# Designing a nanobody against a plasmid stabilization system protein

The target is a plasmid stabilization system protein from Xanthobacteraceae.

Target sequence: MGVSLKVTFRPRAAEDLERLYIFIRDAADAGPDIAIRFVLSIQEQCARLADMPERAPLRPEVGEDVRVLSMKRRISIAYRVRRTEVEILGIFYRGQVLDLDPPGEK

Starting nanobody, numbered sequentially along the chain: QVQLVESGGGLVQPGGSLRLSCAASGFAFSSANMTWVRQAPGKGPEWIAVIGSYGNVFRTDSTKGRFTISRDNAKNTLYLQMTSLKPEDTALYYCAKENASTGQFEYRGPGTQVTVSS

Backbone model:
């Protein structure tokens, strides 16, 4: 076993988590406790990628060397494996287009 | 049995800094998901940040990176480092522990008051 990988969140992925928190928090019959636990579970899955970084398939249509992990049919986690880290690129909720560089982004 | 005691609040000028502490006892602190929540007068509770047992952190949009949650498992203490404080940060600040069986965050302490005023 080589060097242990760290998991980092790119700015876009951090923003995706925040939007997801708000979306779940504001959904009917949910609230902040459920939303926080949902976010924690996503972070836990991301952290476990350090142990098995190549478990999700490559999705070249999303980006070069990008892998997409599906979680509970609702969440897609786009990430990239580097030499010493797993880079979390974006987090998408059911039905969202997997677009890491949307038009108009400045 | 579970006890959480917040401290470190006070009166501070806009732009100032404070470090809040939450002393914990009566449970396995290192295994617990912990959070900071604030409540301003006339508003409902607002979650600021959560730190998990794996060291994972999530912050809400409202703090925009000005507040940093951390934990010291050797001292059973949770922290909130607050910088660039604004009048809208004025609130009573509580820490809370997740009850793993129910998934609810439990508030046991009196909170610590932060007042940001010129």
């Amino acid at each position: 076993m080589g060097v242990s990988l760290k998991v980092t969140f790119r700015p876009r992925a951090a923003e995706d988590l925040e939007r997801l928190y708000i979306f779940i928090r504001d959904a009917a019959d949910a609230g902040p406790d459920i939303a926080i636990r949902f976010v924690l579970s996503i972070q836990e899955q991301c952290a476990r990628l350090a142990d098995m970084p190549e478990r999700a398939p490559l999705r070249p249509e999303v980006g070069e060397d990008v892998r997409v992990l599906s979680m509970k049919r609702r969440i897609s986690i786009a990430y990239r494996v580097r030499r010493t880290e797993v880079e979390i690129l974006g987090i998408f909720y059911r039905g969202q287009v997997l677009d890491l560089d949307p038009p108009g982004e400045k | 049995q579970v006890q959480l005691v917040e401290s470190g609040g006070g009166l501070v000028q806009p732009g100032g800094s404070l470090r809040l502490s939450c002393a914990a006892s009566g449970f396995a602190f290192s295994s617990a998901n912990m959070t900071w929540v604030r409540q301003a007068p006339g508003k409902g509770p607002e979650w600021i940040a959560v730190i998990g047992s794996y060291g994972n952190v999530f912050r809400t949009d409202s703090t925009k990176g000005r507040f940093t949650i951390s934990r010291d498992n050797a001292k059973n203490t949770l922290y909130l480092q607050m910088t660039s404080l604004k009048p809208e940060d004025t609130a009573l600040y509580y820490c809370a522990k997740e009850n793993a069986s129910t998934g609810q965050f439990e508030y046991r302490g009196p909170g610590t008051q932060v007042t940001v005023s010129s």

All structures and outcomes here are model predictions, untested by experiment.

## Y54N/E98D

What happens when two nanobody side chains shrink, with Y54N in CDR2 and E98D in CDR3?

Result: The pair is predicted to weaken binding. In the starting design, Y54 rests against target E44 and hydrogen-bonds to target R48, while E98 forms a salt bridge with target R37. The shorter side chains may not reach these partners, but the variant has no reliable pose to show this.

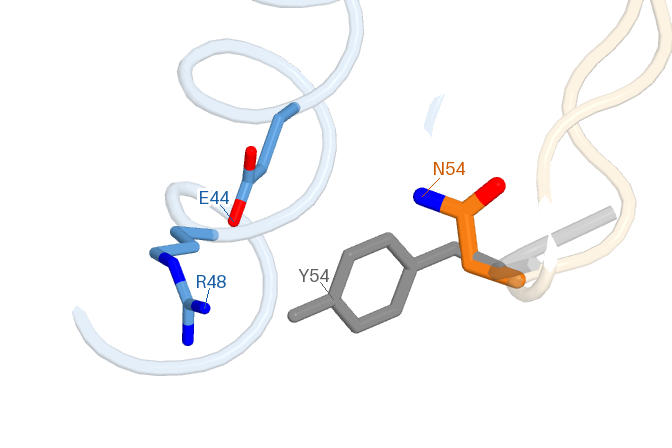
Y54N is overlaid on the earlier pose near target E44 and R48, with the old side chain gray, the new one orange and target residues blue. Here and below, any dashes link polar atoms that lie close in one sampled model; the text follows the consensus of the predictions, so the two can differ.

## V50M/Y54P

How does CDR2 respond to V50M together with Y54P?

Result: Predicted affinity is lower than for the start. V50 originally lies against target I36 and L40. Methionine could crowd that patch, while proline removes Y54's ring and constrains the loop. The modelled complex is too uncertain to separate these explanations.

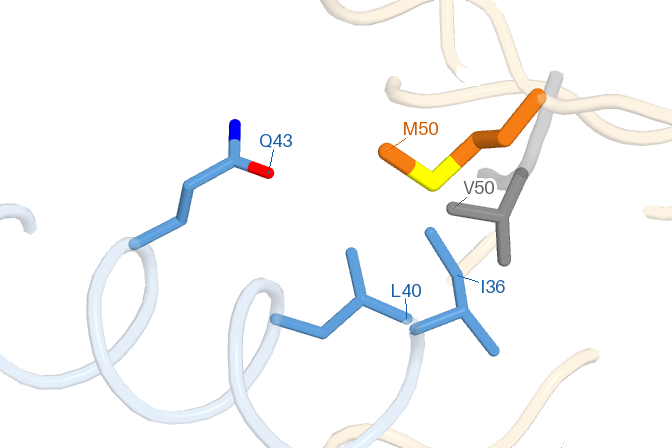
V50M is shown with target I36, L40 and Q43.

## F105Y

What does one added hydroxyl do, through F105Y in CDR3?

Result: This design is a poorer predicted binder, with no dependable placement on the target. The original phenylalanine touches target I36, and a hydroxyl may be costly to bury in such nonpolar surroundings.

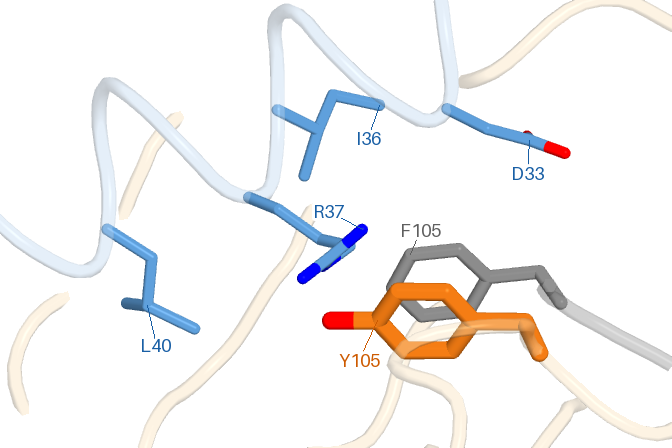
F105Y is shown with target D33, I36, R37 and L40.

## N33M

Suppose N33M trades an amide in CDR1 for a longer, nonpolar side chain. What follows?

Result: The substitution is expected to reduce affinity. N33 sits against target L40, seemingly a suitable neighbor for methionine, yet the variant cannot be placed with confidence. The contacts do not explain the loss.

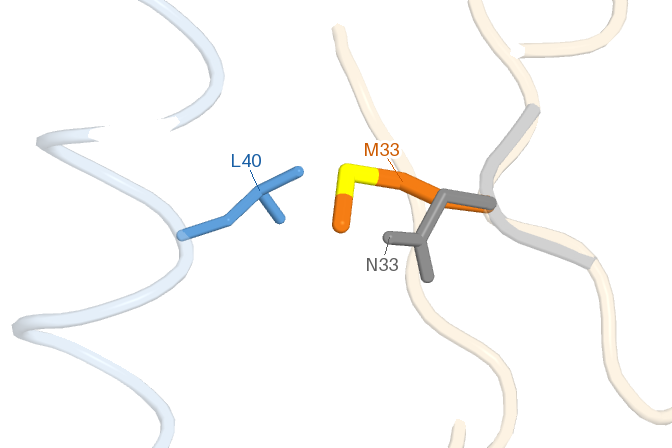
N33M is overlaid on the earlier pose beside target L40.

## N33L/F58Y

What about N33L in CDR1, combined with F58Y in CDR2?

Result: The design is predicted to bind more weakly, so the start remains the current lead. Besides altering the neighbor of target L40, it adds a hydroxyl to a ring lying among target L17, E18, Y21 and V39. That largely hydrophobic patch may disfavor the polar group, but the pose is uncertain and either substitution could be responsible.

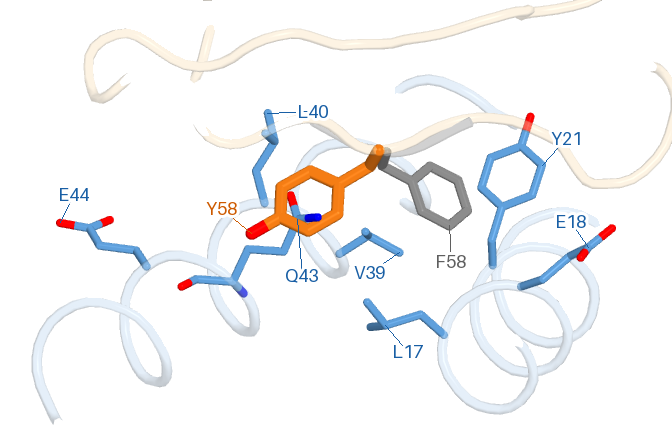
F58Y is overlaid on the earlier pose among target L17, E18, Y21, V39, L40, Q43 and E44.

## G52T/Q104Y

What comes of adding bulk to two loops, with G52T in CDR2 and Q104Y in CDR3?

Result: The pair is predicted to strengthen binding greatly, and this design becomes the current lead. G52 only grazes target L40, whereas T52 presses against target Q43 and hydrogen-bonds to it, as suits a small side chain with both a methyl and a hydroxyl. Q104 brushes target D33, and Y104 makes no lasting contact.

The nanobody also shifts. Its framework W47 gains a hydrogen bond to target D33, and its Y54 reaches target strand residues V7 and F9. Meanwhile, nanobody N33 and V50 leave target L40, and N56 stops packing against target Q43. The contacts point toward T52 as the cause, but neither substitution is tested alone.

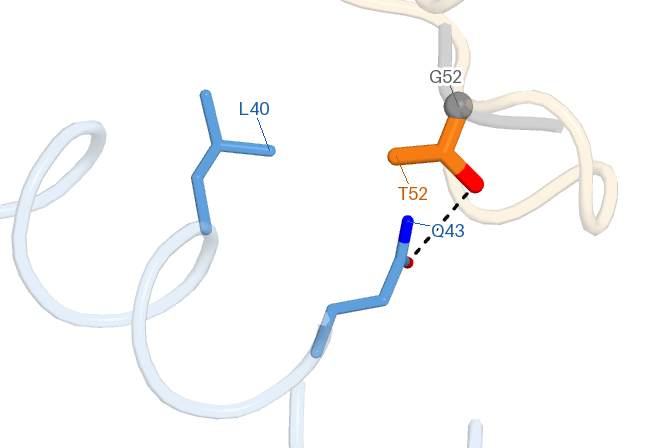
G52T is shown with target L40 and Q43, with the old binder overlaid on the new pose.

## Y54P/N56R

With G52T/Q104Y carried forward, how do Y54P and N56R fare in CDR2?

Result: Predicted affinity is far lower, and no clear binding mode emerges. In the current lead, Y54 covers target V7, F9, Q43 and A47, and N56 hydrogen-bonds to target Q43. Proline probably cannot fill the ring's place, and arginine may be too long to replace the amide.

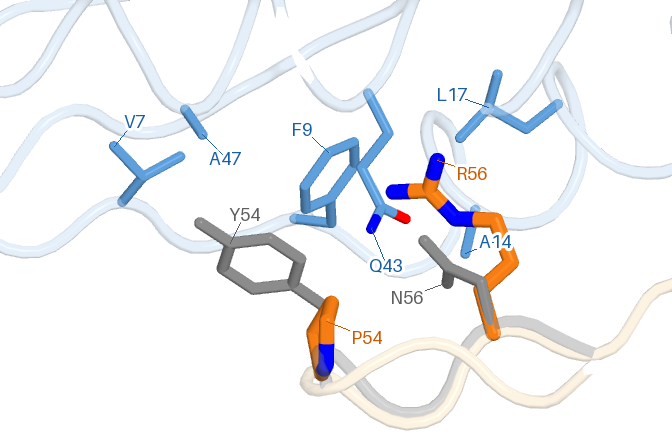
Y54P/N56R is overlaid on the earlier pose with target V7, F9, A14, L17, Q43 and A47.

## T52L

What if T52L makes this CDR2 position larger and wholly nonpolar?

Result: The substitution is predicted to weaken binding. Leucine cannot make threonine's hydrogen bond to target Q43, and in a shifted pose it meets target D33 instead. Nanobody N56 also loses its bond to Q43, while R59 and D61 lose their contacts with target R25. This suggests that T52 helps set the orientation of the whole nanobody.

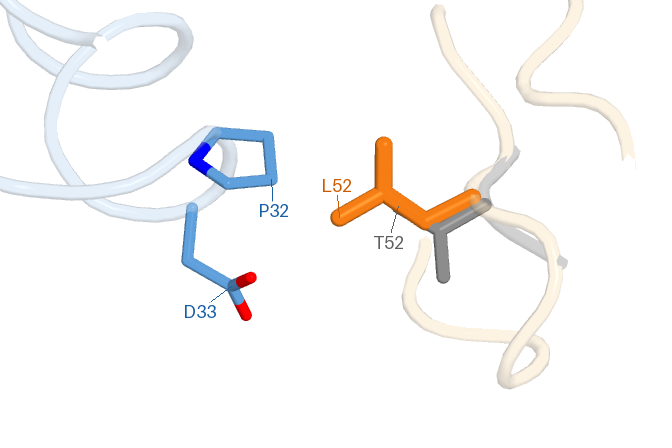
T52L is shown with target P32 and D33, with the old binder overlaid on the new pose.

## V50A

What is the effect of trimming a CDR2 side chain with V50A?

Result: The design is predicted to bind much more weakly and has no trustworthy pose. V50 rests on I36 in a target helix. Alanine likely leaves a gap in that hydrophobic contact, and it may also give neighboring side chains less support.

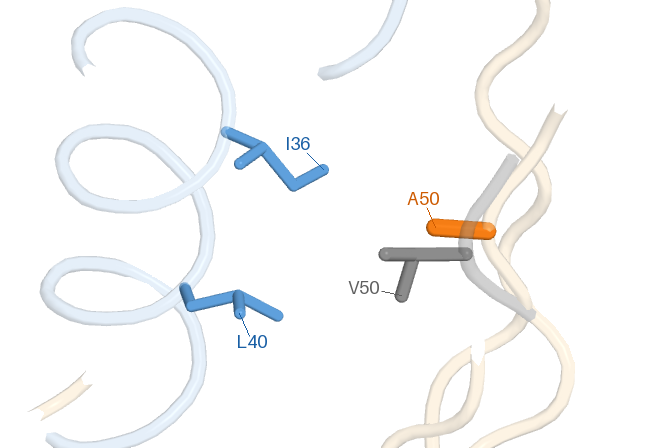
V50A is shown with target I36 and L40.

## T52N/Y54V

How do an amide and a branched aliphatic group perform in CDR2, as T52N/Y54V?

Result: They are expected to reduce affinity sharply. Asparagine can hydrogen-bond but may not meet target Q43 as threonine does, and valine offers target V7, F9 and A47 much less surface than tyrosine. Without a settled pose, both explanations stay open.

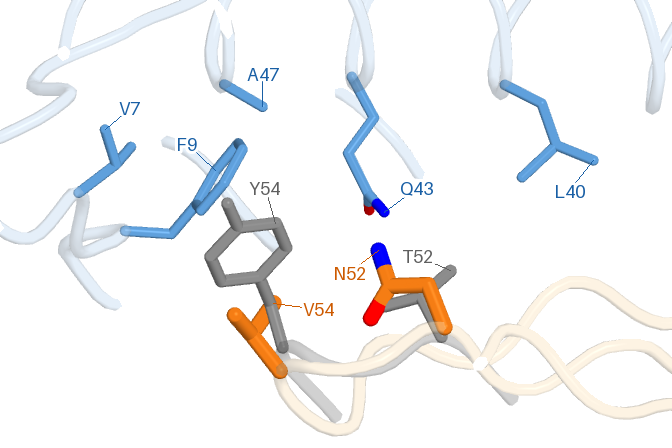
T52N/Y54V is overlaid on the earlier pose with target V7, F9, L40, Q43 and A47.

## F58V/R59M

What happens at the end of CDR2 with F58V/R59M?

Result: This is a far poorer predicted binder, and its geometry is unresolved. F58 spans target L17, Y21, I36 and V39, probably too broad a surface for valine. R59 bonds to target Y21 and R25 through its backbone, which methionine retains, so the lost ring is the likelier cause, though unproven.

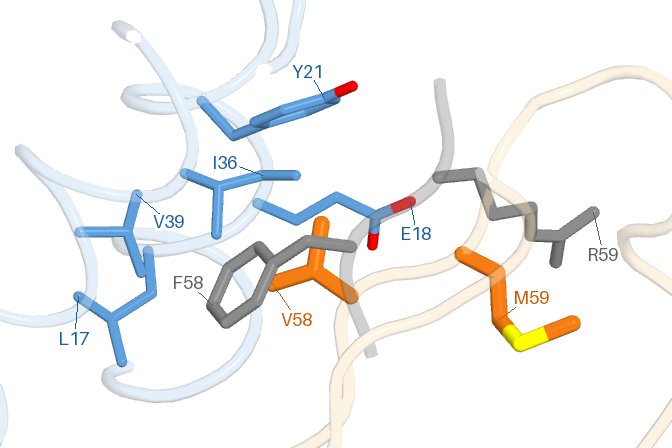
F58V/R59M is shown with target L17, E18, Y21, I36 and V39.

## N56I

What does N56I do, exchanging a polar CDR2 residue for a hydrophobic one?

Result: It is expected to enhance affinity greatly, and it joins G52T/Q104Y in the current lead. Asparagine's hydrogen bond to target Q43 gives way to isoleucine's packing against target F9, A14 and E18. Burying this mostly nonpolar surface appears to outweigh the lost bond, perhaps because nanobody T52 still gives Q43 a partner.

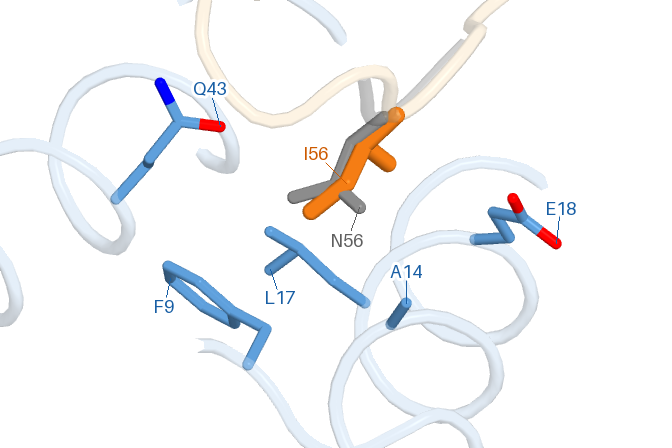
N56I is shown with target F9, A14, L17, E18 and Q43.

## Y54F

With I56 in place, what follows when Y54F removes a hydroxyl from CDR2?

Result: Predicted affinity is essentially unchanged, and the current lead keeps tyrosine. Both rings lie against target V7, F9 and Q43, with phenylalanine also touching A47. The hydroxyl therefore seems to contribute little in this pose.

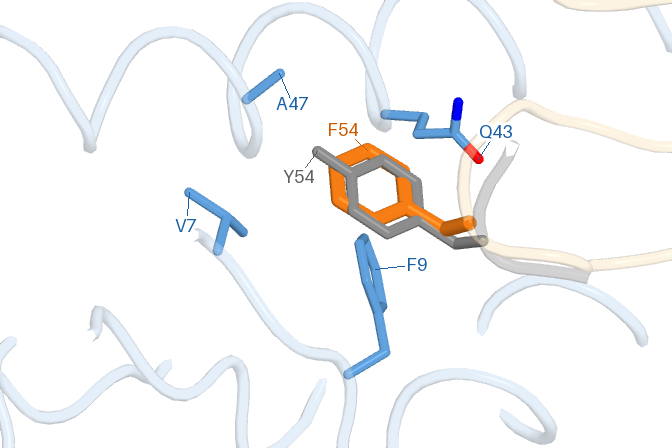
Y54F is shown with target V7, F9, Q43 and A47.

## T52H/F58Y

How does CDR2 take to two polar rings, introduced by T52H/F58Y?

Result: The pair is predicted to weaken binding severely, leaving no credible pose. Histidine may be too bulky where T52 bonds to target Q43. Tyrosine adds a hydroxyl where F58 meets target L17, E18, Y21, I36 and V39. As before, F58Y comes with a partner, so its own effect is unknown.

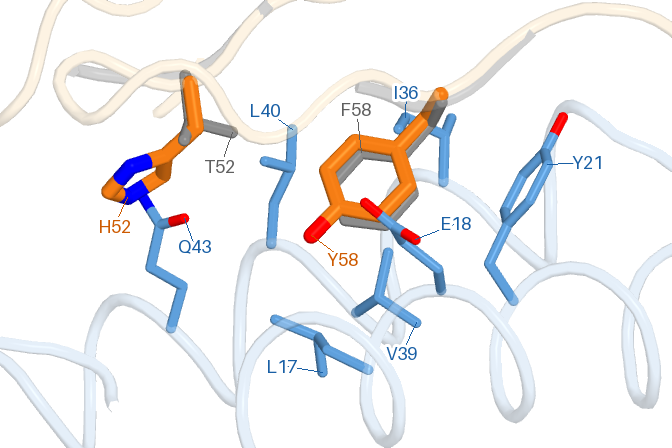
T52H/F58Y is overlaid on the earlier pose with target L17, E18, Y21, I36, V39, L40 and Q43.

## Y54T/I56T

What if Y54T/I56T places threonine at two CDR2 positions?

Result: Predicted affinity is much lower, and the nanobody's placement becomes uncertain. Y54 and I56 both contact target F9 and between them cover V7, A14, E18 and Q43. Small, polar threonines probably bury this surface poorly.

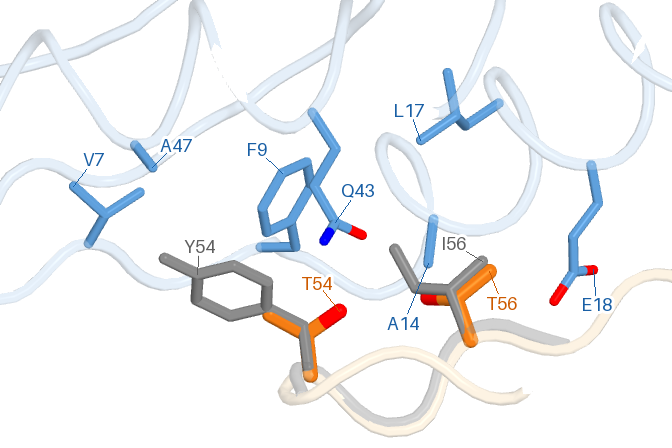
Y54T/I56T is overlaid on the earlier pose with target V7, F9, A14, L17, E18, Q43 and A47.

## T52Q/Y54S

How does a different pair of hydrogen-bonding residues, T52Q/Y54S, behave in CDR2?

Result: The design is predicted to bind far more weakly, with no well-defined complex. Glutamine may overshoot target Q43, which T52 reaches, and serine lacks the ring that covers target V7 and F9. Keeping polar groups apparently does not make up for changing shape.

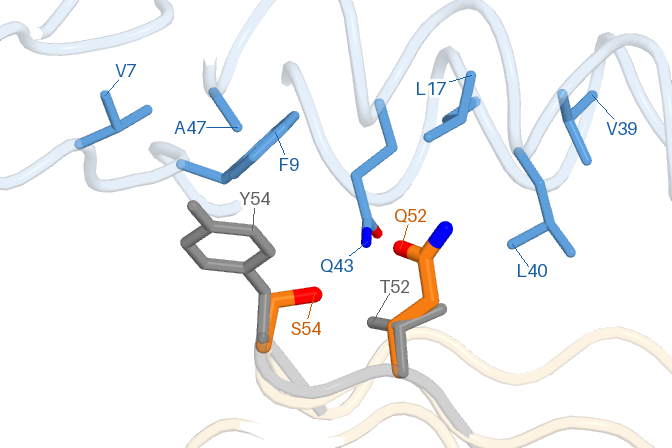
T52Q/Y54S is overlaid on the earlier pose with target V7, F9, L17, V39, L40, Q43 and A47.

## F58T/R59Y

What happens when F58T/R59Y moves an aromatic ring one place along CDR2?

Result: The change is expected to reduce affinity greatly. Threonine is unlikely to match F58's reach across target L17, E18, Y21, I36 and V39. Nanobody residue 59 engages the target through its backbone, so a ring there may be poorly placed to compensate, although no reliable pose confirms this.

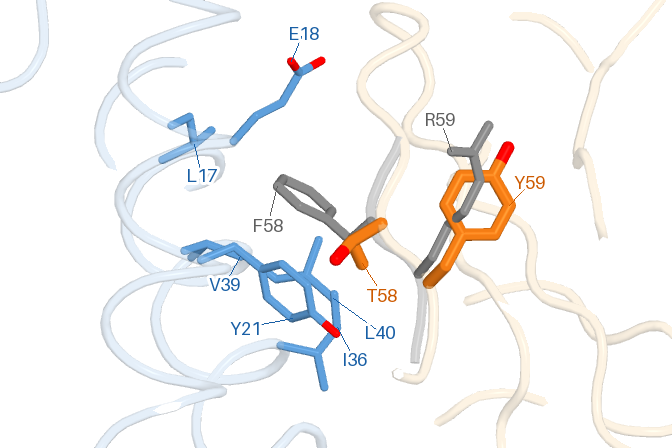
F58T/R59Y is overlaid on the earlier pose with target L17, E18, Y21, I36, V39 and L40.

## Y54L

How does an aliphatic side chain compare with an aromatic one in CDR2, through Y54L?

Result: This design is a much poorer predicted binder. Leucine keeps tyrosine's contacts with target V7, F9 and Q43 and adds A47, while nanobody I56 loses target E18. These small changes hardly explain so large a drop. Since phenylalanine is tolerated, a flat ring may simply fit better beside target F9.

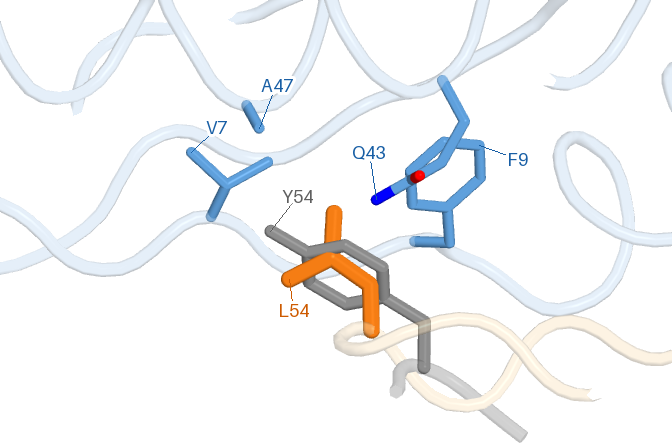
Y54L is shown with target V7, F9, Q43 and A47.

## G52T/N56I/Q104Y

The best design overall carries G52T/N56I/Q104Y. It is predicted to bind far more tightly than the start, and its interface is modelled with confidence.

Its sequence: QVQLVESGGGLVQPGGSLRLSCAASGFAFSSANMTWVRQAPGKGPEWIAVITSYGIVFRTDSTKGRFTISRDNAKNTLYLQMTSLKPEDTALYYCAKENASTGYFEYRGPGTQVTVSS

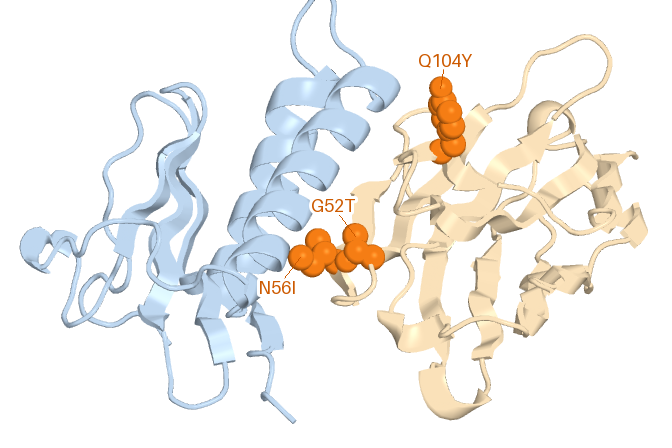
The whole complex is shown with the target pale blue, the nanobody pale orange and the G52T/N56I/Q104Y side chains as orange spheres.

## What does this target want from a binder?

The predictions favor a largely hydrophobic CDR2 built around a compact polar residue, T52, which hydrogen-bonds to target Q43. They favor tyrosine or phenylalanine at 54 over target V7 and F9, isoleucine at 56 against target F9, A14 and E18, and valine at 50 on target I36. Phenylalanine at 58 spans target helix residues from L17 and Y21 across to I36 and V39. Every design replacing it is predicted to bind more weakly, though each carries a second substitution.

Around this core, nanobody W47 lies against target Y21, P32 and I36 and bonds to D33, the R59 backbone bonds to target Y21 and R25, and F105 covers target L40. Nanobody Y104 has no demonstrated role.

The predictions argue against shrinking V50, removing the ring at 54 or 58, and enlarging T52. In the starting pose they also disfavor N33M and F105Y. Hydrophobicity alone seems insufficient: isoleucine at 56 raises predicted affinity, whereas leucine at 52 or 54 lowers it, so each side chain needs the shape and polarity of its own site.